How do you get a small helical protein to hold a surface that is both greasy and charged? At this site, aromatic and aliphatic side chains lie among acids and arginines, and a partner that covers the first kind must also accommodate the second. Our target is a SnoaL-like domain-containing protein from Nocardia cyriacigeorgica, and our binder is a 68-residue minibinder. Every structure and binding effect here is computed rather than measured, and any of them could be mistaken.

Here is the target: MNTDDRMTPFERAQHAAVYREWLAAMDTELARFLAEDAPEIGALDDPYTPEGLRMVEQNVERVFGDRTTLYSADTLETRERYARFIGEVFRRATEGKWVNVAHLDRKHEGGESWAVLLFPWTDIFFDPRDYVGTAFVTMPREPSEIVWVYNNMVGDYTEWVGVGRPTPEEYDRIVIDRLVSEADGSDV

And here is the starting binder: SDEELIKRVKYAFEYVLDTPFEEMLEFVKNNSARESFEKIKFEFSHYASFSQLYDVYDFLKKIIKERK

Predicted starting complex, target first:
């Protein structure tokens, strides 16, 4: 179908050539990441695990040294490969899907591609770029920032599966019921 | 630590959520736990970070327990 006047902005964004090319490069870029950028992660029996995520933070700290270096123009391609890897670990552990949300970029400064993950239990999307620089946060979390988020997300996913894969709205109510119970209970 | 959680949560209230931090503290005093969690869930946008969501939920649970 090619009737842009009948598609939502979100649906139109999924057809953007820049985004489709970004997606098409995934396997090649991940292979390069594991062979060249982070060979120690590539040496794991399965890189796409919480151990791989924990090593991301160690590698980023060791390789880049600080936030300024990490976010320089020279590191853009490497930074993007880290984001691809982080996102793929989360996607493979859940029922997540890559989507383009460039239609939400009010200034259009990122062009026509803003690749993030959507999960079936929530309307909040996961931008793995937010987690590339966690090695440099001033209040690090145990076991690491990325792994802490991963454990919470897999916990949500596991609960969502266990209660029958409800809609995001239904799952919000289940989560709020649980949070209320935990806030009122003595044993949480 | 509690101090570290409060710092992360204040950042979320300043840059992500519609309700100021101090106003949310007052809201929790005057409303049910359910109303408080629902208010926060409604304010999180599609592009809020999951770490911020989880931190704010942890924070709200703590202050709701403490008001007892």
């Amino acid at each position: 179908m090619n009737t842009d006047d009948r598609m939502t902005p979100f649906e139109r964004a999924q057809h953007a050539a820049v985004y489709r090319e970004w997606l098409a490069a995934m396997d090649t870029e991940l292979a390069r990441f594991l062979a060249e950028d982070a060979p120690e992660i590539g040496a794991l029996d399965d890189p796409y695990t919480p151990e791989g995520l924990r090593m991301v933070e160690q590698n980023v700290e060791r390789v880049f040294g600080d936030r300024t270096t990490l976010y320089s123009a020279d590191t853009l391609e490497t930074r993007e490969r880290y984001a691809r890897f982080i996102g793929e670990v989360f996607r493979r552990a859940t029922e997540g899907k890559w989507v383009n949300v460039a239609h939400l970029d009010r200034k259009h400064e990122g062009g026509e591609s803003w690749a993030v993950l959507l999960f079936p239990w929530t309307d909040i999307f996961f931008d793995p770029r937010d987690y590339v620089g966690t090695a440099f946060v001033t209040m690090p979390r145990e076991p690491s920032e990325i792994v802490w988020v991963y454990n919470n997300m897999v916990g949500d996913y596991t609960e969502w599966v266990g209660v029958g894969r409800p809609t995001p709205e239904e799952y919000d109510r289940i989560v709020i019921d649980r949070l209320v119970s935990e806030a009122d209970g003595s044993d949480v | 630590s509690d101090e570290e959680l409060i710092k992360r949560v204040k950042y979320a209230f300043e840059y992500v959520l519609d309700t100021p931090f101090e106003e949310m503290l007052e809201f929790v005093k005057n409303n049910s736990a359910r109303e408080s969690f629902e208010k926060i869930k409604f304010e999180f946008s599609h592009y809020a970070s999951f770490s911020q969501l989880y931190d704010v939920y942890d924070f709200l649970k703590k202050i709701i327990k403490e008001r007892k």

Residues numbered above 100 are the target's, and the rest are the binder's. At the outset, the binder's third helix lies along the target helix carrying I176 and L179. A loop then passes the target's F125 and leads into the fourth helix, which faces M153 and W148. Each mutant is made from the best design so far, which I'll call the working design.

We begin with E to V at position 4, S to L at 45, F to Q at 50 and K to A at 61. Relative to the working design, this mutant is predicted to bind worse. The F50 ring lies among the target's F119, T122, I124, F126 and M153. Glutamine hydrogen-bonds to the I124 backbone but leaves the aromatic residues behind, while A61 gives up a salt bridge to E182. Either loss could matter.

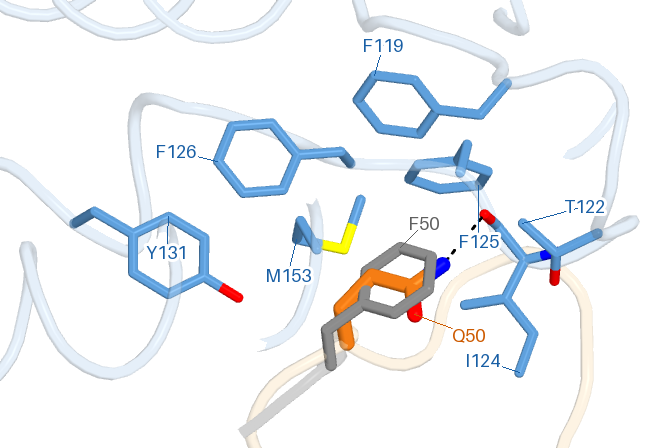
F to Q at position 50 near F119, I124, F126 and M153, with the old side chain gray, the new one orange and the target's residues blue. Each close-up shows one of several predicted models, with close polar atoms joined by dashes; the text goes by what most predictions agree on, which may be fewer bonds.

Following E to K at position 38 and S to G at 49, the target is predicted to be bound about as well as before. Either side chain at 38 rests against I176, and neither forms a salt bridge, which may be why reversing the charge is tolerated here. We keep the starting design.

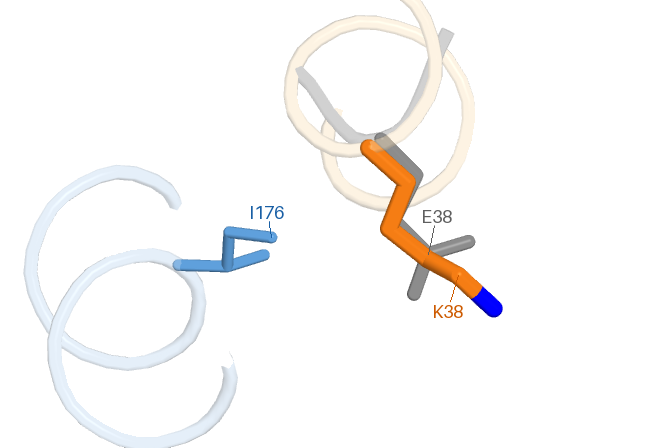
E to K at position 38, beside the target's I176.

With R to Y at position 34, F to W at 50, Y to Q at 54 and Y to F at 57, the binder is expected to hold the target less tightly. The larger W50 leaves F119 and F126 for W148 and its neighbors. Q54 loses the tyrosine's hydrogen bonds to D156 and the M153 backbone, and Y34 cannot keep the salt bridge to D177.

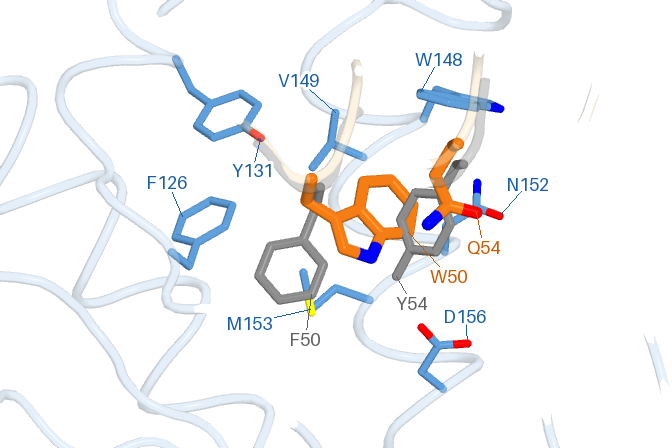
F to W at position 50 and Y to Q at 54, with F126, W148, M153 and D156.

Next come R to V at position 34 and D to Y at 55, and predicted binding is about the same. Both mutations remove salt bridges, to D177 and R141 respectively. But Y55 leans against R141 and W148 and hydrogen-bonds to E145, while the binder's D58 takes over the pairing with R141. Gains and losses may cancel, and the working design stays.

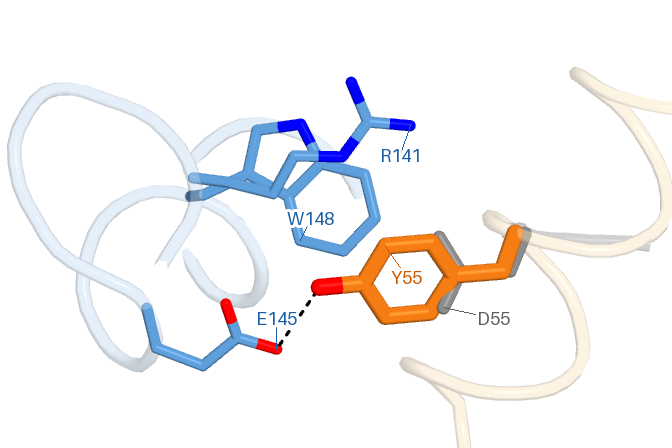
D to Y at position 55, among R141, E145 and W148.

Following K to M at position 7, K to Y at 41, F to N at 50 and Y to I at 54, the target is predicted to be bound far more weakly. Small, polar N50 only grazes the hydrophobic pocket, and I54 has no hydroxyl to offer D156. Removing these neighboring rings plausibly hollows out the interface, although Y41 also gives up a salt bridge to D172.

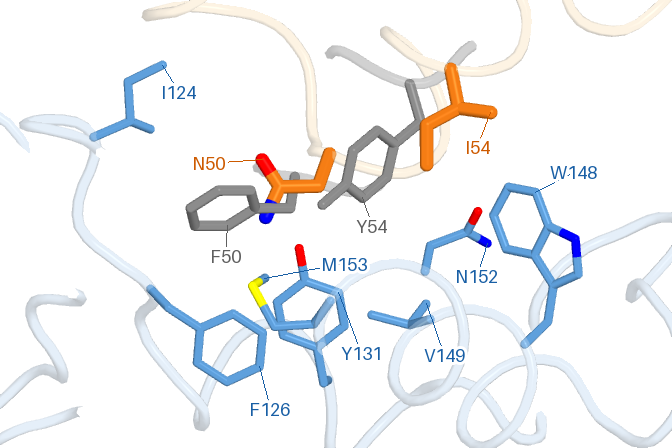
F to N at position 50 and Y to I at 54, with I124, F126, W148 and M153.

Make L to Y at position 53 and I to M at 64, and the binder is expected to grip less tightly. The new side chains still touch I124 and A183 respectively, so their own contacts explain little. Elsewhere, the binder's H46 loses its backbone hydrogen bond with F125.

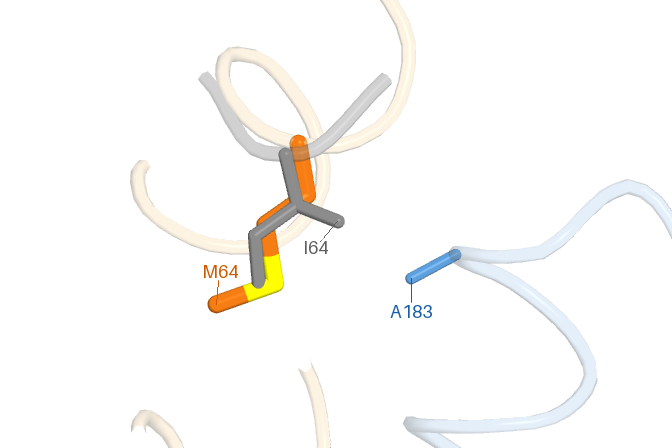
I to M at position 64, next to A183.

Now take A to G at position 48 and D to I at 55. This mutant is predicted to bind better than the working design. Isoleucine replaces the salt bridge to R141 with nonpolar contact against R141 and W148, and D58 again supplies the charge partner. G48 makes little contact, but may let the loop settle, since the binder's F44 now meets I124 and S49 meets Y131. We cannot divide the credit, and both mutations go forward.

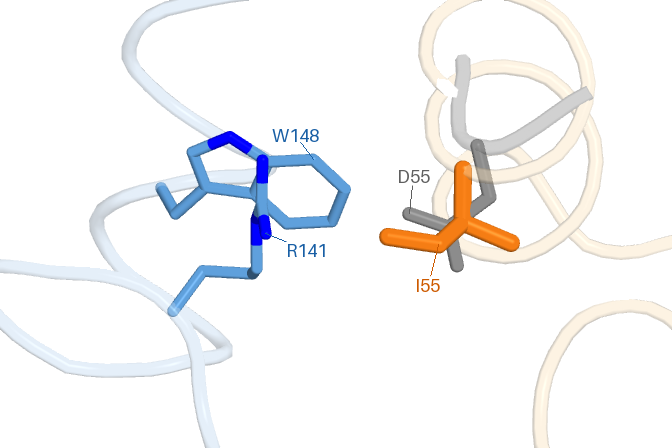
D to I at position 55, beside R141 and W148.

Following F to N at position 37, S to D at 49, K to M at 61 and K to M at 65, predicted binding is far weaker. The model cannot place this mutant reliably, so we can reason only from the old contacts. F37 covered I176, L179 and V180, K61 paired with E182, and an aspartate at 49 might sit uncomfortably near the target's D130.

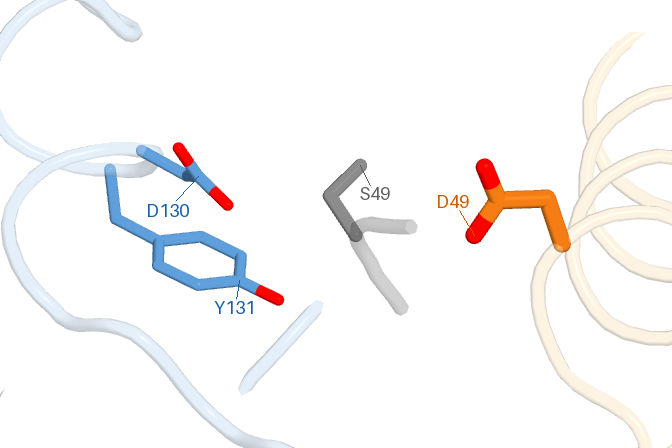
S to D at position 49 near D130 and Y131, with the mutant laid onto the earlier design's pose.

With F to Y at position 27, R to E at 34, S to V at 36 and K to F at 41, the binder is expected to hold the target more tightly. K41 offered a salt bridge to D172, whereas F41 spreads across D172, V175, I176 and L179. Covering that largely greasy helix face may be worth more than an exposed ion pair. Meanwhile E34, though close to the like-charged D177, joins E38 in pairing with R173. Positions 27 and 36 make no lasting target contact. All four mutations enter the working design.

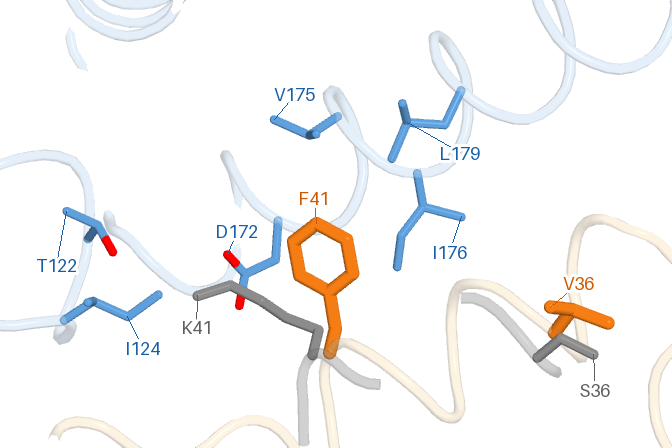
K to F at position 41 and S to V at 36, with I124, D172, V175, I176 and L179.

Relative to this new working design, E to K at position 38 with F to L at 50 is predicted to bind far worse. We have seen K38 tolerated, but now it replaces a salt bridge to R173 with repulsion, so context may matter. Leucine keeps I124 and M153 while losing F119, T122 and F126, suggesting that it underfills the pocket.

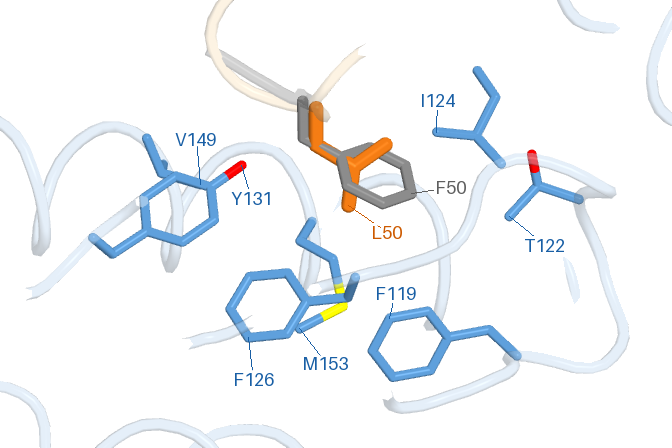
F to L at position 50, among F119, T122, I124, F126 and M153.

Following I to V at position 55 and K to Q at 65, the target should be bound about equally well, according to the model. Valine only brushes W148, and Q65 adds a hydrogen bond to the E182 backbone. Either that compensates, or isoleucine's extra reach is not essential. Neither mutation is kept.

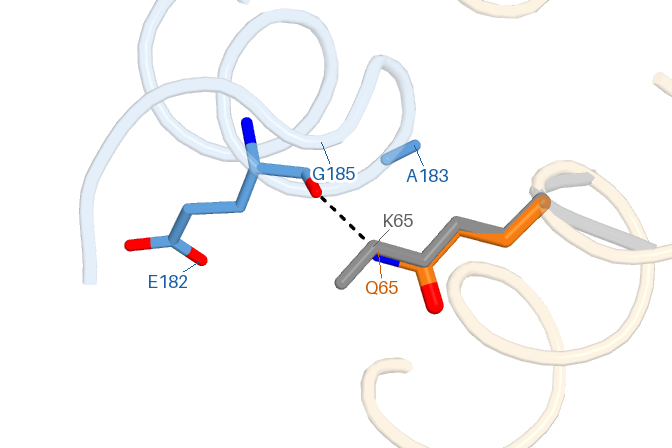
K to Q at position 65, near E182, A183 and G185.

With H to Y at position 46 and D to E at 58, the binder is expected to hold on about as tightly. Y46 trades D123 for L104 and F125, and preserves the backbone hydrogen bond with F125. E58 keeps the bridge to R141 and also reaches W148. These added contacts bring no evident gain, so the working design stands.

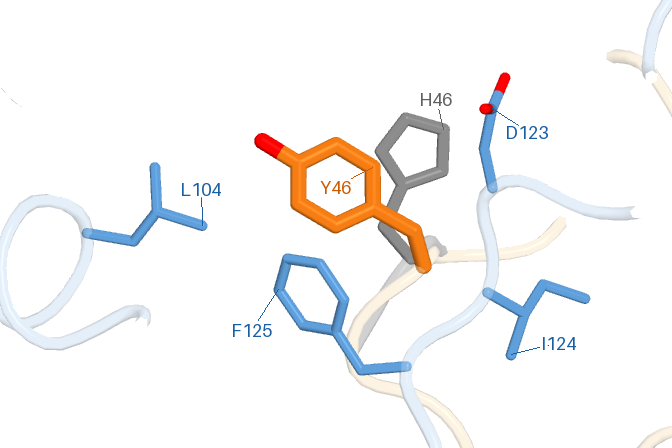
H to Y at position 46, with L104, D123, I124 and F125.

Consider F to I at position 41 and S to L at 49. Predicted binding again matches the working design, which we retain. I41 loses L179 but still covers D172, V175 and I176, while L49 touches D130 as well as Y131. Position 41 may therefore need nonpolar bulk more than a ring as such.

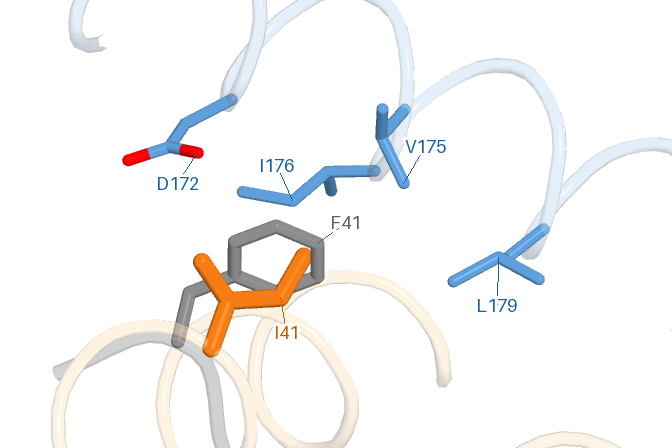
F to I at position 41, facing D172, V175, I176 and L179.

Following I to K at position 6, H to G at 46, F to L at 50 and I to F at 55, the target is predicted to be bound less well. K6 is away from the interface, and F55 keeps isoleucine's partners. The likelier costs are L50, again out of touch with F119 and F126, and G46, which loses D123 and the backbone bond with F125.

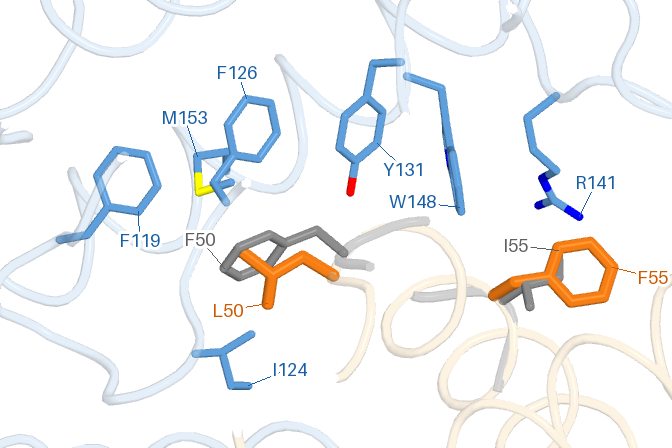
F to L at position 50 and I to F at 55, with F119, F126, R141 and W148.

Make R to G at position 8, F to Y at 37, F to Y at 41 and Y to Q at 57, and the expected grip is much weaker. Glycine forfeits R8's salt bridge to E145 and its hydrogen bond to the M139 backbone. Y37 loses V180 and Y41 loses L179, perhaps because hydroxyls are awkward on this greasy face. Q57 still touches L179, though with a smaller, more polar side chain.

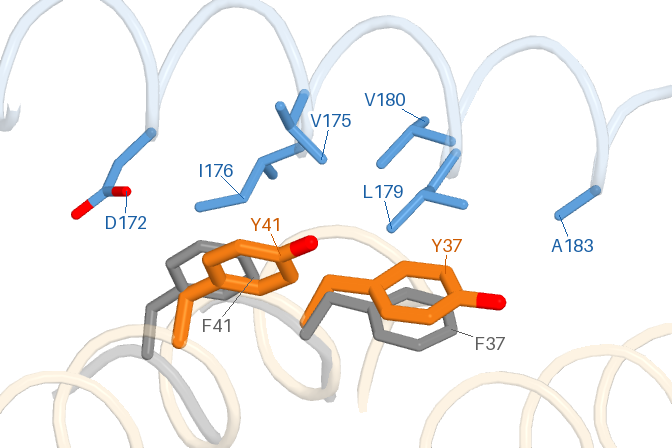
F to Y at positions 37 and 41, along V175, I176, L179 and V180.

Now we have H to G at position 46, F to L at 50, Y to N at 57 and K to R at 65, a combination predicted to bind worse. The loop rearranges its backbone bonds, with G46 meeting D123 and the binder's Y47 meeting F125. L50 reaches F119 this time, but still misses T122 and F126, and N57 offers L179 no ring. Thinner hydrophobic contact is a reasonable explanation.

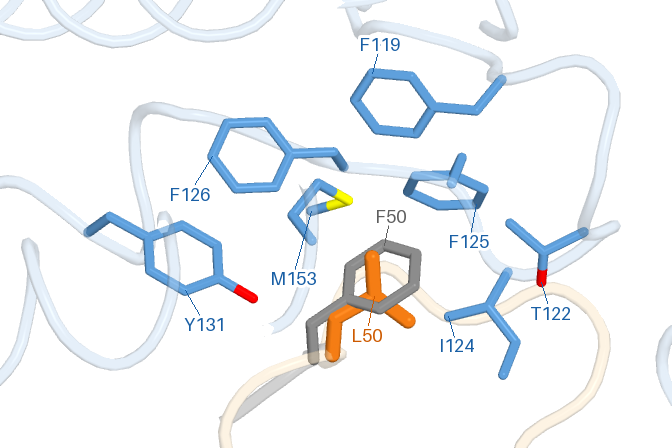
F to L at position 50, with F119, T122, I124, F126 and M153.

Following F to Y at positions 37 and 41, F to L at 50 and K to E at 65, the target is predicted to be bound far less well. Y37 retains only L179, Y41 lets go of that residue, and L50 withdraws to I124 and M153. E65 no longer touches A183. Both hydrophobic patches suffer, which may account for the size of the drop.

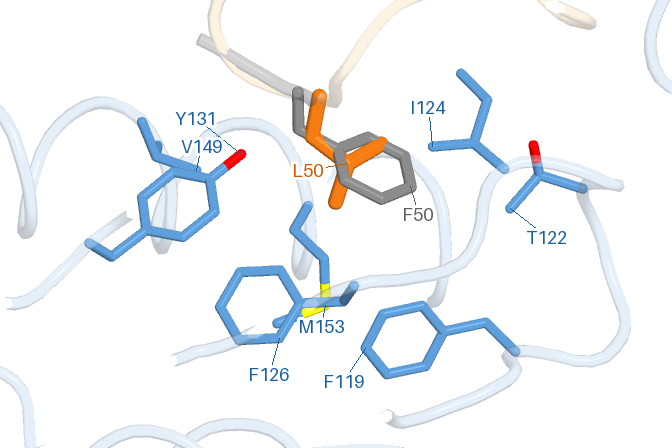
F to L at position 50, near F119, I124, F126, V149 and M153.

With F to K at position 41, F to L at 50, I to D at 55 and Y to F at 57, the binder is expected to bind much less tightly. K41 and D55 restore the original salt bridges to D172 and R141, but surrender the nonpolar contacts with V175, I176, L179 and W148. F57 keeps L179. Since L50 also loses F119 and F126, we cannot blame the returning charges alone.

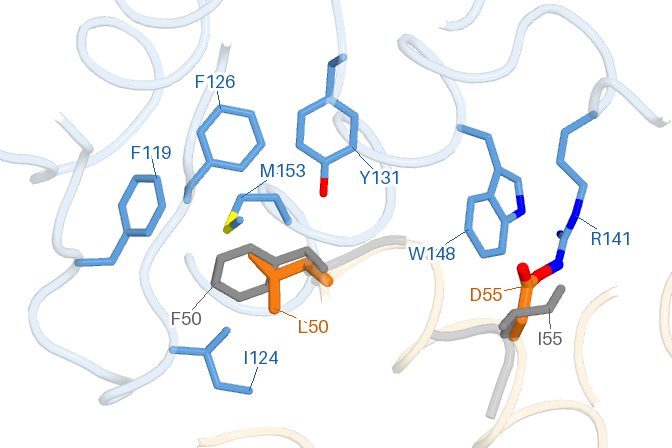
F to L at position 50 and I to D at 55, with F119, F126, R141 and W148.

Our best design, then, carries F to Y at position 27, R to E at 34, S to V at 36, K to F at 41, A to G at 48 and D to I at 55. It is predicted to bind better than the start, and its interface is modelled with confidence.

Here is its sequence: SDEELIKRVKYAFEYVLDTPFEEMLEYVKNNSAEEVFEKIFFEFSHYGSFSQLYIVYDFLKKIIKERK

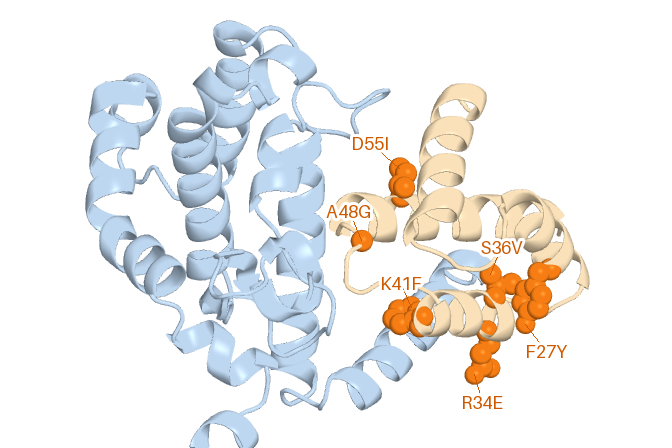
The final complex, with the target pale blue, the binder pale orange and the side chains that differ from the start as orange spheres.

So what does this target want? Remembering that no mutation was tested alone, the predictions favor hydrophobic coverage of two patches. For the pocket around F119, I124, F126 and M153, they favor phenylalanine at binder position 50, since every mutant replacing it fared worse. Beside it, they favor tyrosine at 54, whose ring meets W148 and whose hydroxyl can reach D156, and an uncharged residue such as isoleucine or valine at 55. For the helix face running from V175 to V180, they favor phenylalanine at 37 and phenylalanine or isoleucine at 41, with Y57 alongside.

Around those patches, the predictions favor complementary charges: acids at 34 and 38 for R173, an acid at 58 for R141, R8 for E145 and K61 for E182. The loop at 46 accepts histidine or tyrosine, each keeping the backbone bond with F125. What the predictions discourage is shrinking or enlarging the side chain at 50, putting polar groups at 37 or 41, facing R173 with a positive charge, and giving up broad nonpolar contact just to gain a salt bridge.